A binding site that is part loop and part helix poses a double chemical problem: the exposed backbone of the loop needs hydrogen-bond partners, while the nonpolar side chains around it need to be covered without being crowded. The hemerythrin-like domain-containing protein from Desulfuromonadaceae presented such a site to a nanobody of 120 residues.

The target sequence was: MSLMYWTPEIAVGVERIDNEHKAMIERVNRLVVAIEEGREEEEIRSLFIFLRDYTQNHFAAEEELMSSIRYPEMDSHIAEHREFRANLDRFEKEIGTEEMTIELRGRFDELIINWLFDHICQRDRALGKFLGA

The starting nanobody was: QVQLVETGGGLVQAGGSLRLSCAASGNVSSFDGLGWFRQAPGKQRELVAAISNDGSTNYADSVKGRFTISRDNTKGSVYLQMNSLKPEDTAVYYCAAYWIYGGILFVEYWGRGTQVTVSS

Modelled complex:
């Protein structure tokens, strides 16, 4: 895995939201380093704790913002947040036995990490464009 | 395969200047740009400055107005001019080749790094 860095190209334009995106990317980089050092199991569990707080607080902040401005794509955006919470719950149950296979880690990257980056780069970026219009 | 070799690091007093150089060779044209990153002891490696193939630049807020990234395509080199140096700029500086996907910058190749130490 490559190390990842936030750029202004994906800025939403709201300081709290942009800082939360930066913190998430930094957290994922910590996992990448842990994998290279053979410490991925502990860091994956730590990442799930972080993602629970992240999705509770960050998604709530975005949903409150979208409601306050009557964002036209609010319902579809919230539906993606709900989908991610369900995926996070499902995947956490799958890894609860401490068996981390190469296949399970690959599914974690696809269902959790890649999904989060796609959401930031597409949906949250679109919200940012609406705010600056 | 890409090879990146940094030079120009050293010890300098606060308020001073240094110029870092990175010689890039190999399959560099397959990437979107080159950049400088730094890592202080106990901290994660952070972006300092990047210059994309189209000439666009990106700087960390902490170095804007003090550092300038530039590129010499004929020599395959990238440079970082560091002015008004502060003790907080003390770190190992790494040259890197990166690509961009969805507005996120991904680094696959790192140089060995060069130490910059700024004394007060």

All structures and effects on binding were computed, and none was measured. Residues were numbered sequentially along each chain, without an antibody numbering scheme. Each step mutated the best nanobody so far, termed the parent, and was judged against it.

In the starting model, the binder's CDR3 lay along the target's N-terminal segment. Binder L105 and V107 paired backbone to backbone with target Y5 and L3, respectively, and the backbone of G103 hydrogen-bonded to target T7. Binder I104 rested among target M4, I10, F117 and C121, while framework residues F37, R45 and W110 converged on target Y5.

The first step, G102->N with G103->P and I104->R in CDR3, was flagged for a large predicted loss of affinity. The variant could not be placed reliably on the target. Proline removes a backbone NH and arginine would bring charge into nonpolar surroundings, so either could have been responsible, although no mutation was isolated.

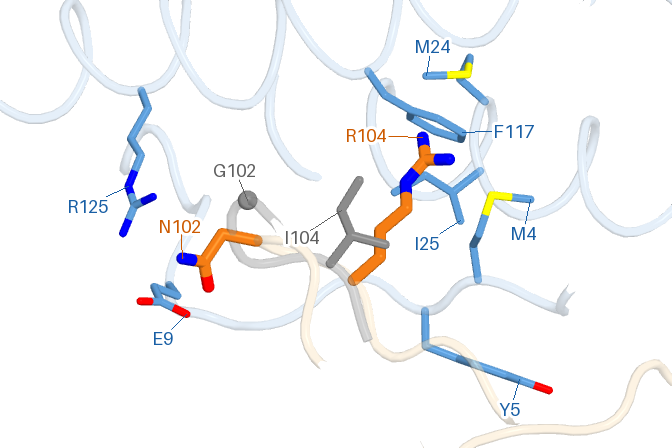
I104->R and G102->N, overlaid on the parent's pose near target M4, I25 and F117, with old side chains in gray, new ones in orange and target residues in blue. The close-ups each come from a single predicted structure, whose polar contacts are dashed; only those that persist from model to model count as bonds in the text.

When G102->Y was introduced alone, binding was predicted to weaken. The glycine had only grazed target I10, C121 and R125, whereas the tyrosine lay against C121, and binder Q44 and L105 gained contact with target R30 and T7, respectively. These added contacts did not explain the decline.

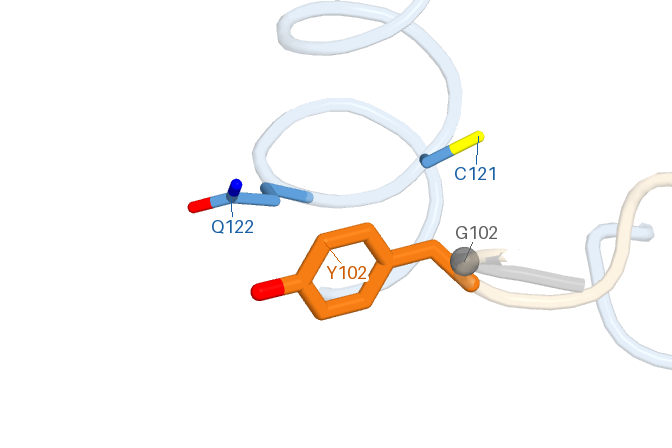
G102->Y beside target C121 and Q122.

The next step concerned G103->Q, which greatly impaired modelled binding. The glycine backbone had bonded to target T7, but the variant had no dependable binding geometry. This suggested that the position needed either the small size of glycine or its unusual backbone freedom.

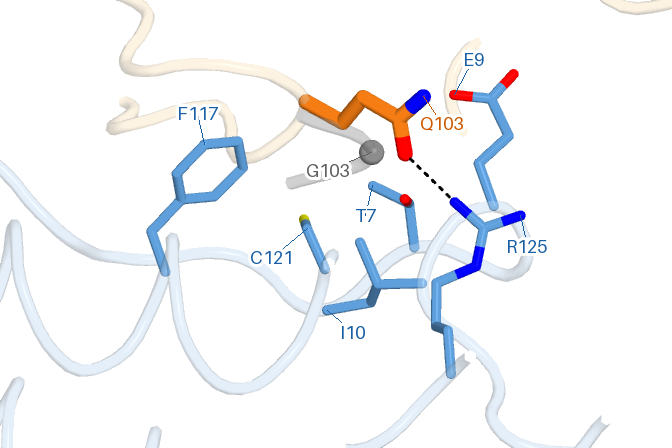
G103->Q with target T7, E9, I10 and R125.

After N58->M in CDR2 and V107->Y and E108->H in CDR3, the binder showed a large loss in computed affinity. In the parent, N58 and E108 had been peripheral, while V107 had engaged target L3 and Y5. A bulky ring there may have disturbed the backbone pairing, but the modelled complex was too uncertain to show this.

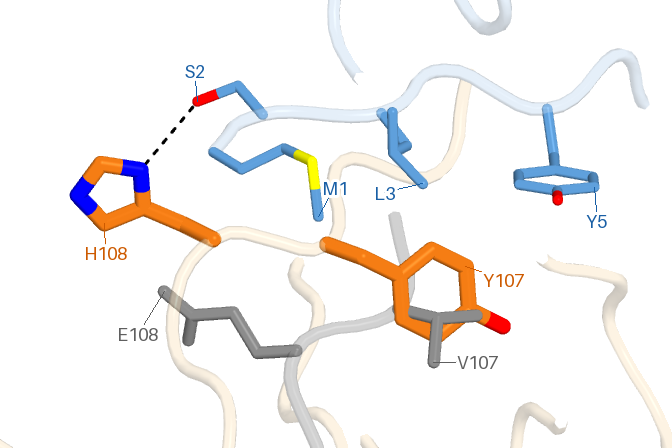
V107->Y and E108->H near target S2, L3 and Y5.

The combination of G102->H, G103->L and L105->F registered as a large predicted loss, and no credible complex emerged. It enlarged both glycines along with the residue paired to target Y5. Given the earlier result with glutamine, replacing binder G103 may have been sufficient.

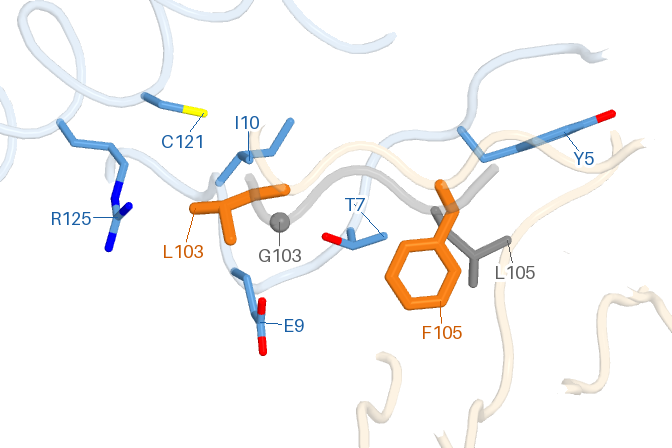
G103->L and L105->F near target Y5, T7 and I10.

With G103->R introduced alone, binding was expected to weaken sharply. No trustworthy arrangement replaced the one in which the glycine had bonded to target T7. Since neutral glutamine had fared similarly, the loss of glycine seemed a likelier cause than the added charge.

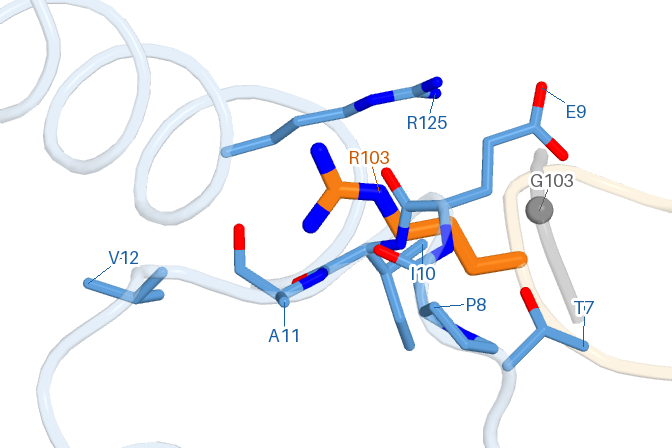
G103->R, overlaid on the parent's pose near target T7, E9 and R125.

Next came G102->L, I104->A and F106->I, which left predicted binding about the same, and the parent was retained. Alanine only skimmed the nonpolar patch that I104 had occupied, and I106 kept target M4 but not S2. Meanwhile, L102 met target C121 and Q122 and bonded through its backbone to target R125, and binder Y101 bonded to target D118. Gains at the rim may therefore have offset poorer filling at the centre.

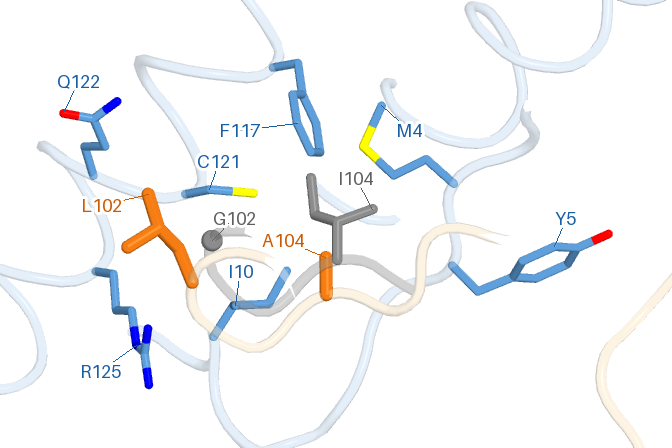
I104->A and G102->L among target M4, F117, C121 and Q122.

After N58->L and I104->M, the binder showed a gain in predicted affinity and became the new parent. L58 settled against target T7 and P8, which the asparagine had scarcely reached. The longer, flexible M104 kept the isoleucine's partners and extended to target I25, while the side chain of binder L105 shifted from target Y5 to T7. Both mutations plausibly improved nonpolar packing, but their contributions could not be separated.

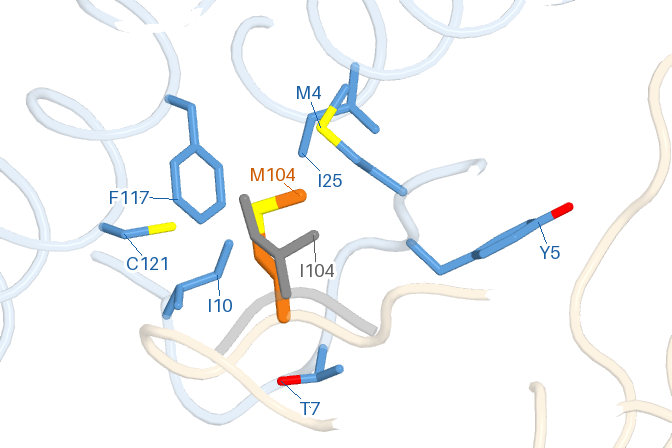
I104->M among target M4, I10, I25, F117 and C121.

The pair L58->R and V107->L was flagged for a large drop in computed affinity. Arginine gave up the packing against target T7 and P8, retaining only a glancing contact with T7. L107 preserved the valine's contacts and added a backbone hydrogen bond to target S2, although binder W110 left target Y5. The loss of the nonpolar CDR2 contact was one plausible contributor.

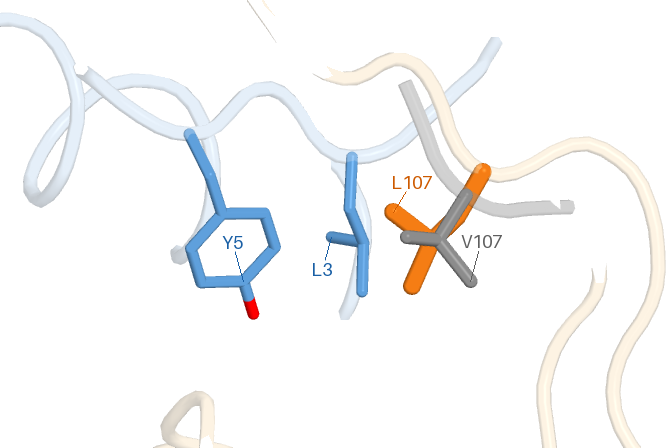
V107->L beside target L3 and Y5.

When M104->I, L105->N and E108->Y were introduced, binding was predicted to weaken greatly, and the binder's placement became uncertain. Isoleucine had been compatible with the starting complex and E108 had lain at the margin. Suspicion thus fell mainly on L105->N, which put a polar amide where leucine had covered target T7.

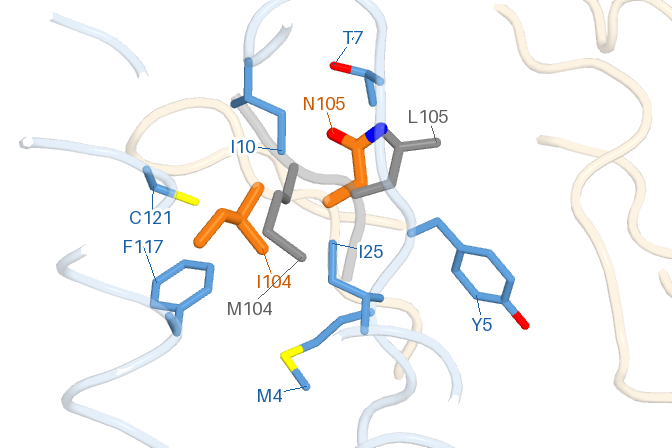
M104->I and L105->N, overlaid on the parent's pose near target Y5, T7, I25 and F117.

The following step concerned Y101->E in CDR3, which improved modelled binding and was carried forward. The tyrosine had leaned on target F117, which the glutamate hardly contacted. Elsewhere, binder W99 reached target S2 and L105 returned to target Y5, while M104 lost target I10. Because the glutamate made no new interaction, the benefit may have come indirectly from a resettling of the loop.

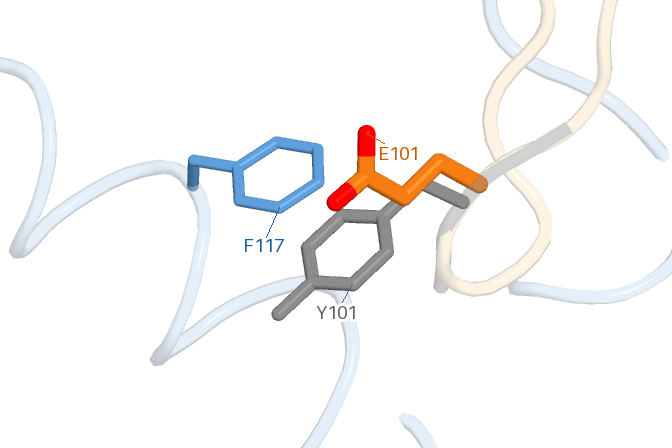
Y101->E beside target F117.

After I100->H, G102->W and L105->V, the binder showed lower predicted affinity than its parent. H100 gained a hydrogen bond to target E9, W102 lay on target F117 and C121, and V105 kept its backbone pairing while its side chain moved from target Y5 to T7. However, framework Q44 lost target E26 and R30, and framework R45 lost its bond to target Y5. The new CDR3 contacts appeared to come at the framework's expense.

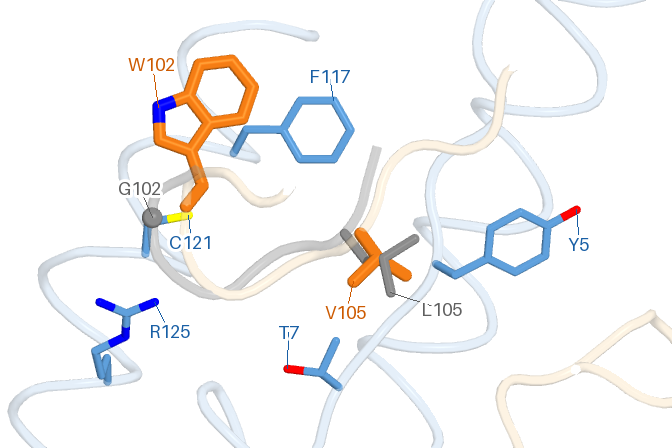
L105->V and G102->W with target Y5, T7, F117 and C121.

The CDR3 set W99->R, V107->P and E108->A registered as a predicted gain and supplied the next parent. Neither R99 nor A108 held a persistent contact, whereas their predecessors had lain at or near target S2. Proline, which lacks an NH, gave up the backbone bond to target L3 but stayed against target Y5. Binder L47 and M104 joined it on that ring as W110 withdrew. Proline may have stiffened the loop favorably, although it was not tested alone.

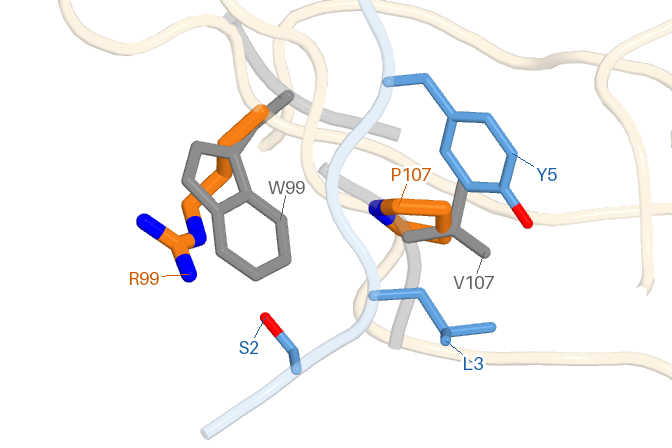
V107->P and W99->R with target S2, L3 and Y5.

When G103->Q was introduced into this parent, binding was again predicted to weaken greatly. This time the complex could be interpreted: glutamine kept the backbone bond to target T7 and added contacts with target E9, I10 and R125, while the side chain of binder L105 left target Y5. The extra contacts presumably could not repay the cost of fitting a side chain into this part of the loop.

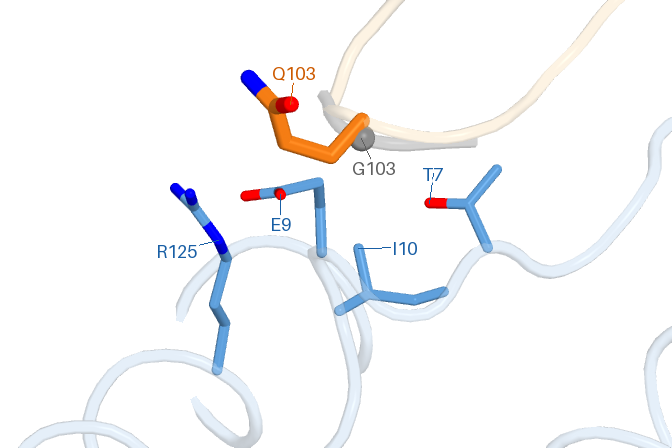
G103->Q among target T7, E9, I10 and R125.

Next came L58->D and F106->S, which reduced computed binding. Aspartate retained target P8 but lost T7. Serine hydrogen-bonded to target S2 and stayed on target M4, but lacked the phenylalanine's reach to target F117. The new polar bond apparently did not compensate for the diminished nonpolar cover.

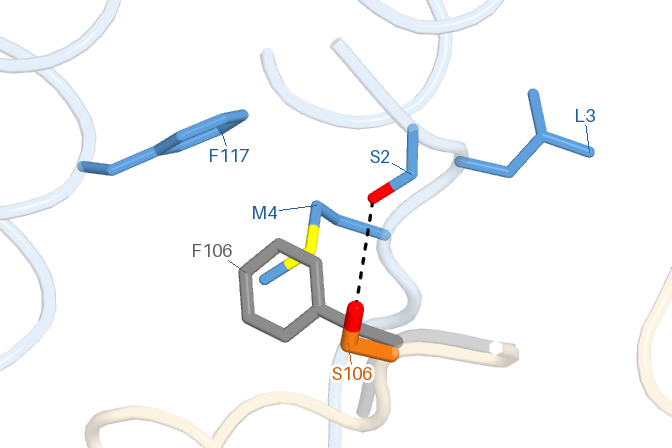
F106->S near target S2, M4 and F117.

After L58->N, G103->S and L105->Q, the binder showed a large loss in predicted affinity and had no well-defined position on the target. Polar amides had replaced the leucines covering target T7, P8 and Y5. Even serine may have been too large at binder position 103, but the accompanying mutations left this unresolved.

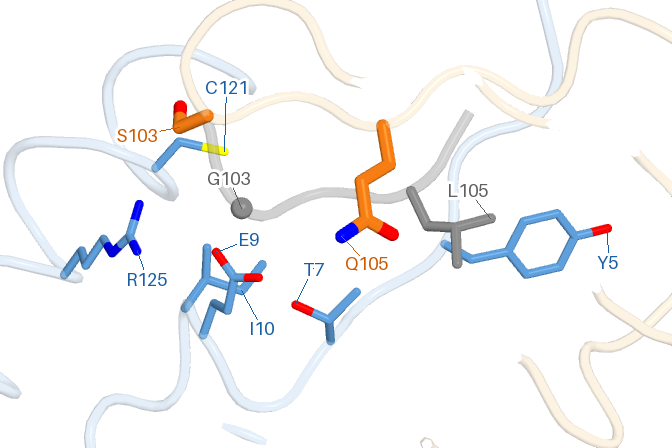
L105->Q and G103->S, overlaid on the parent's pose near target Y5, T7 and I10.

The combination of G103->L, L105->N and F106->I was flagged for a severe loss of modelled affinity. No reliable contacts could be assigned where the parent's residues had engaged target T7, Y5, M4 and F117. Both G103->L and L105->N had appeared in earlier steep losses, consistent with a need for glycine and a nonpolar residue, respectively.

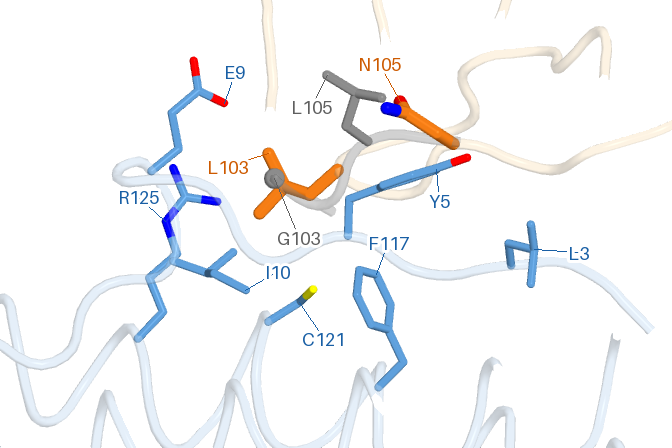
G103->L and L105->N near target Y5, I10 and F117.

With L58->M and F106->R introduced, binding was expected to weaken. Methionine kept target T7 but lost P8. Arginine, like serine before it, bonded to target S2 and retained target M4 while losing F117. Binder M104 also exchanged target Y5 for I10 and I120. The similar behavior of such different polar residues suggested that the ring of binder F106 was useful, although position 58 had changed on both occasions.

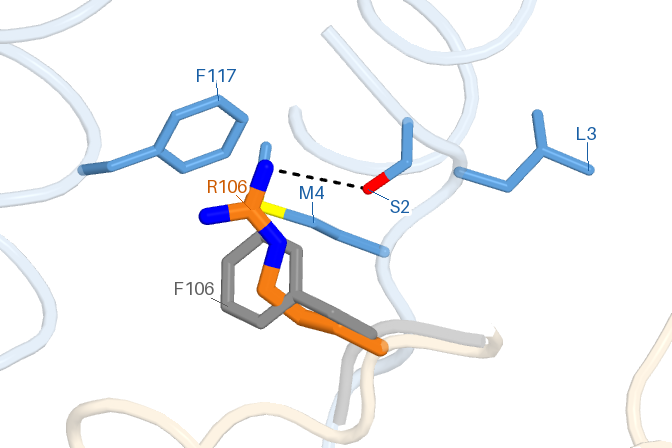
F106->R near target S2, M4 and F117.

The best design overall was that of the thirteenth step, which carried N58->L, W99->R, Y101->E, I104->M, V107->P and E108->A. It was predicted to bind far better than the starting nanobody, and its interface was modelled with confidence.

Its sequence was: QVQLVETGGGLVQAGGSLRLSCAASGNVSSFDGLGWFRQAPGKQRELVAAISNDGSTLYADSVKGRFTISRDNTKGSVYLQMNSLKPEDTAVYYCAAYRIEGGMLFPAYWGRGTQVTVSS

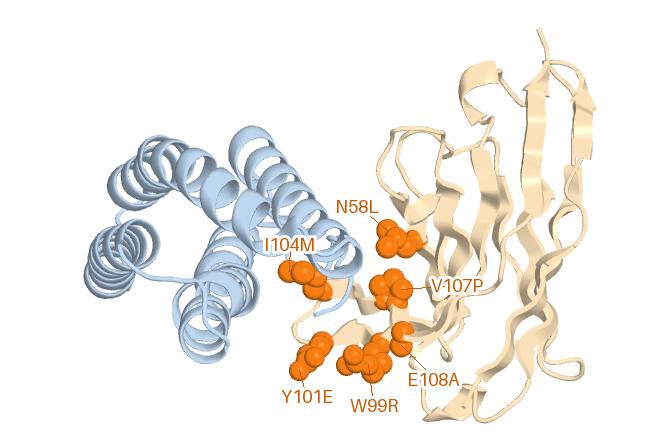
The whole final complex, with the target in pale blue, the binder in pale orange and the side chains that differ from the start as orange spheres.

Taken together, the predictions favored a binder whose CDR3 hydrogen-bonded through its backbone to target Y5, T7 and R125 and covered the neighboring surface with nonpolar side chains. The clearest preference was for glycine at binder position 103, since every variant lacking it fared far worse. The other contact preferences rested on combined mutations: a long, flexible hydrophobe at 104 reaching target I25, F117 and C121; leucine at 58 over target T7 and P8; phenylalanine at 106 against target M4 and F117; and leucine at 105 and a compact residue such as proline at 107, which surrounded target Y5 together with framework F37 and L47.

The predictions disfavored aromatic residues at binder position 102 and variants with polar or charged replacements for the nonpolar residues at 58, 104, 105 and 106. Charge was accommodated at 99 and 101, which made little or no contact. Additional contacts were not favored in themselves, particularly when they coincided with the loss of existing packing or framework hydrogen bonds.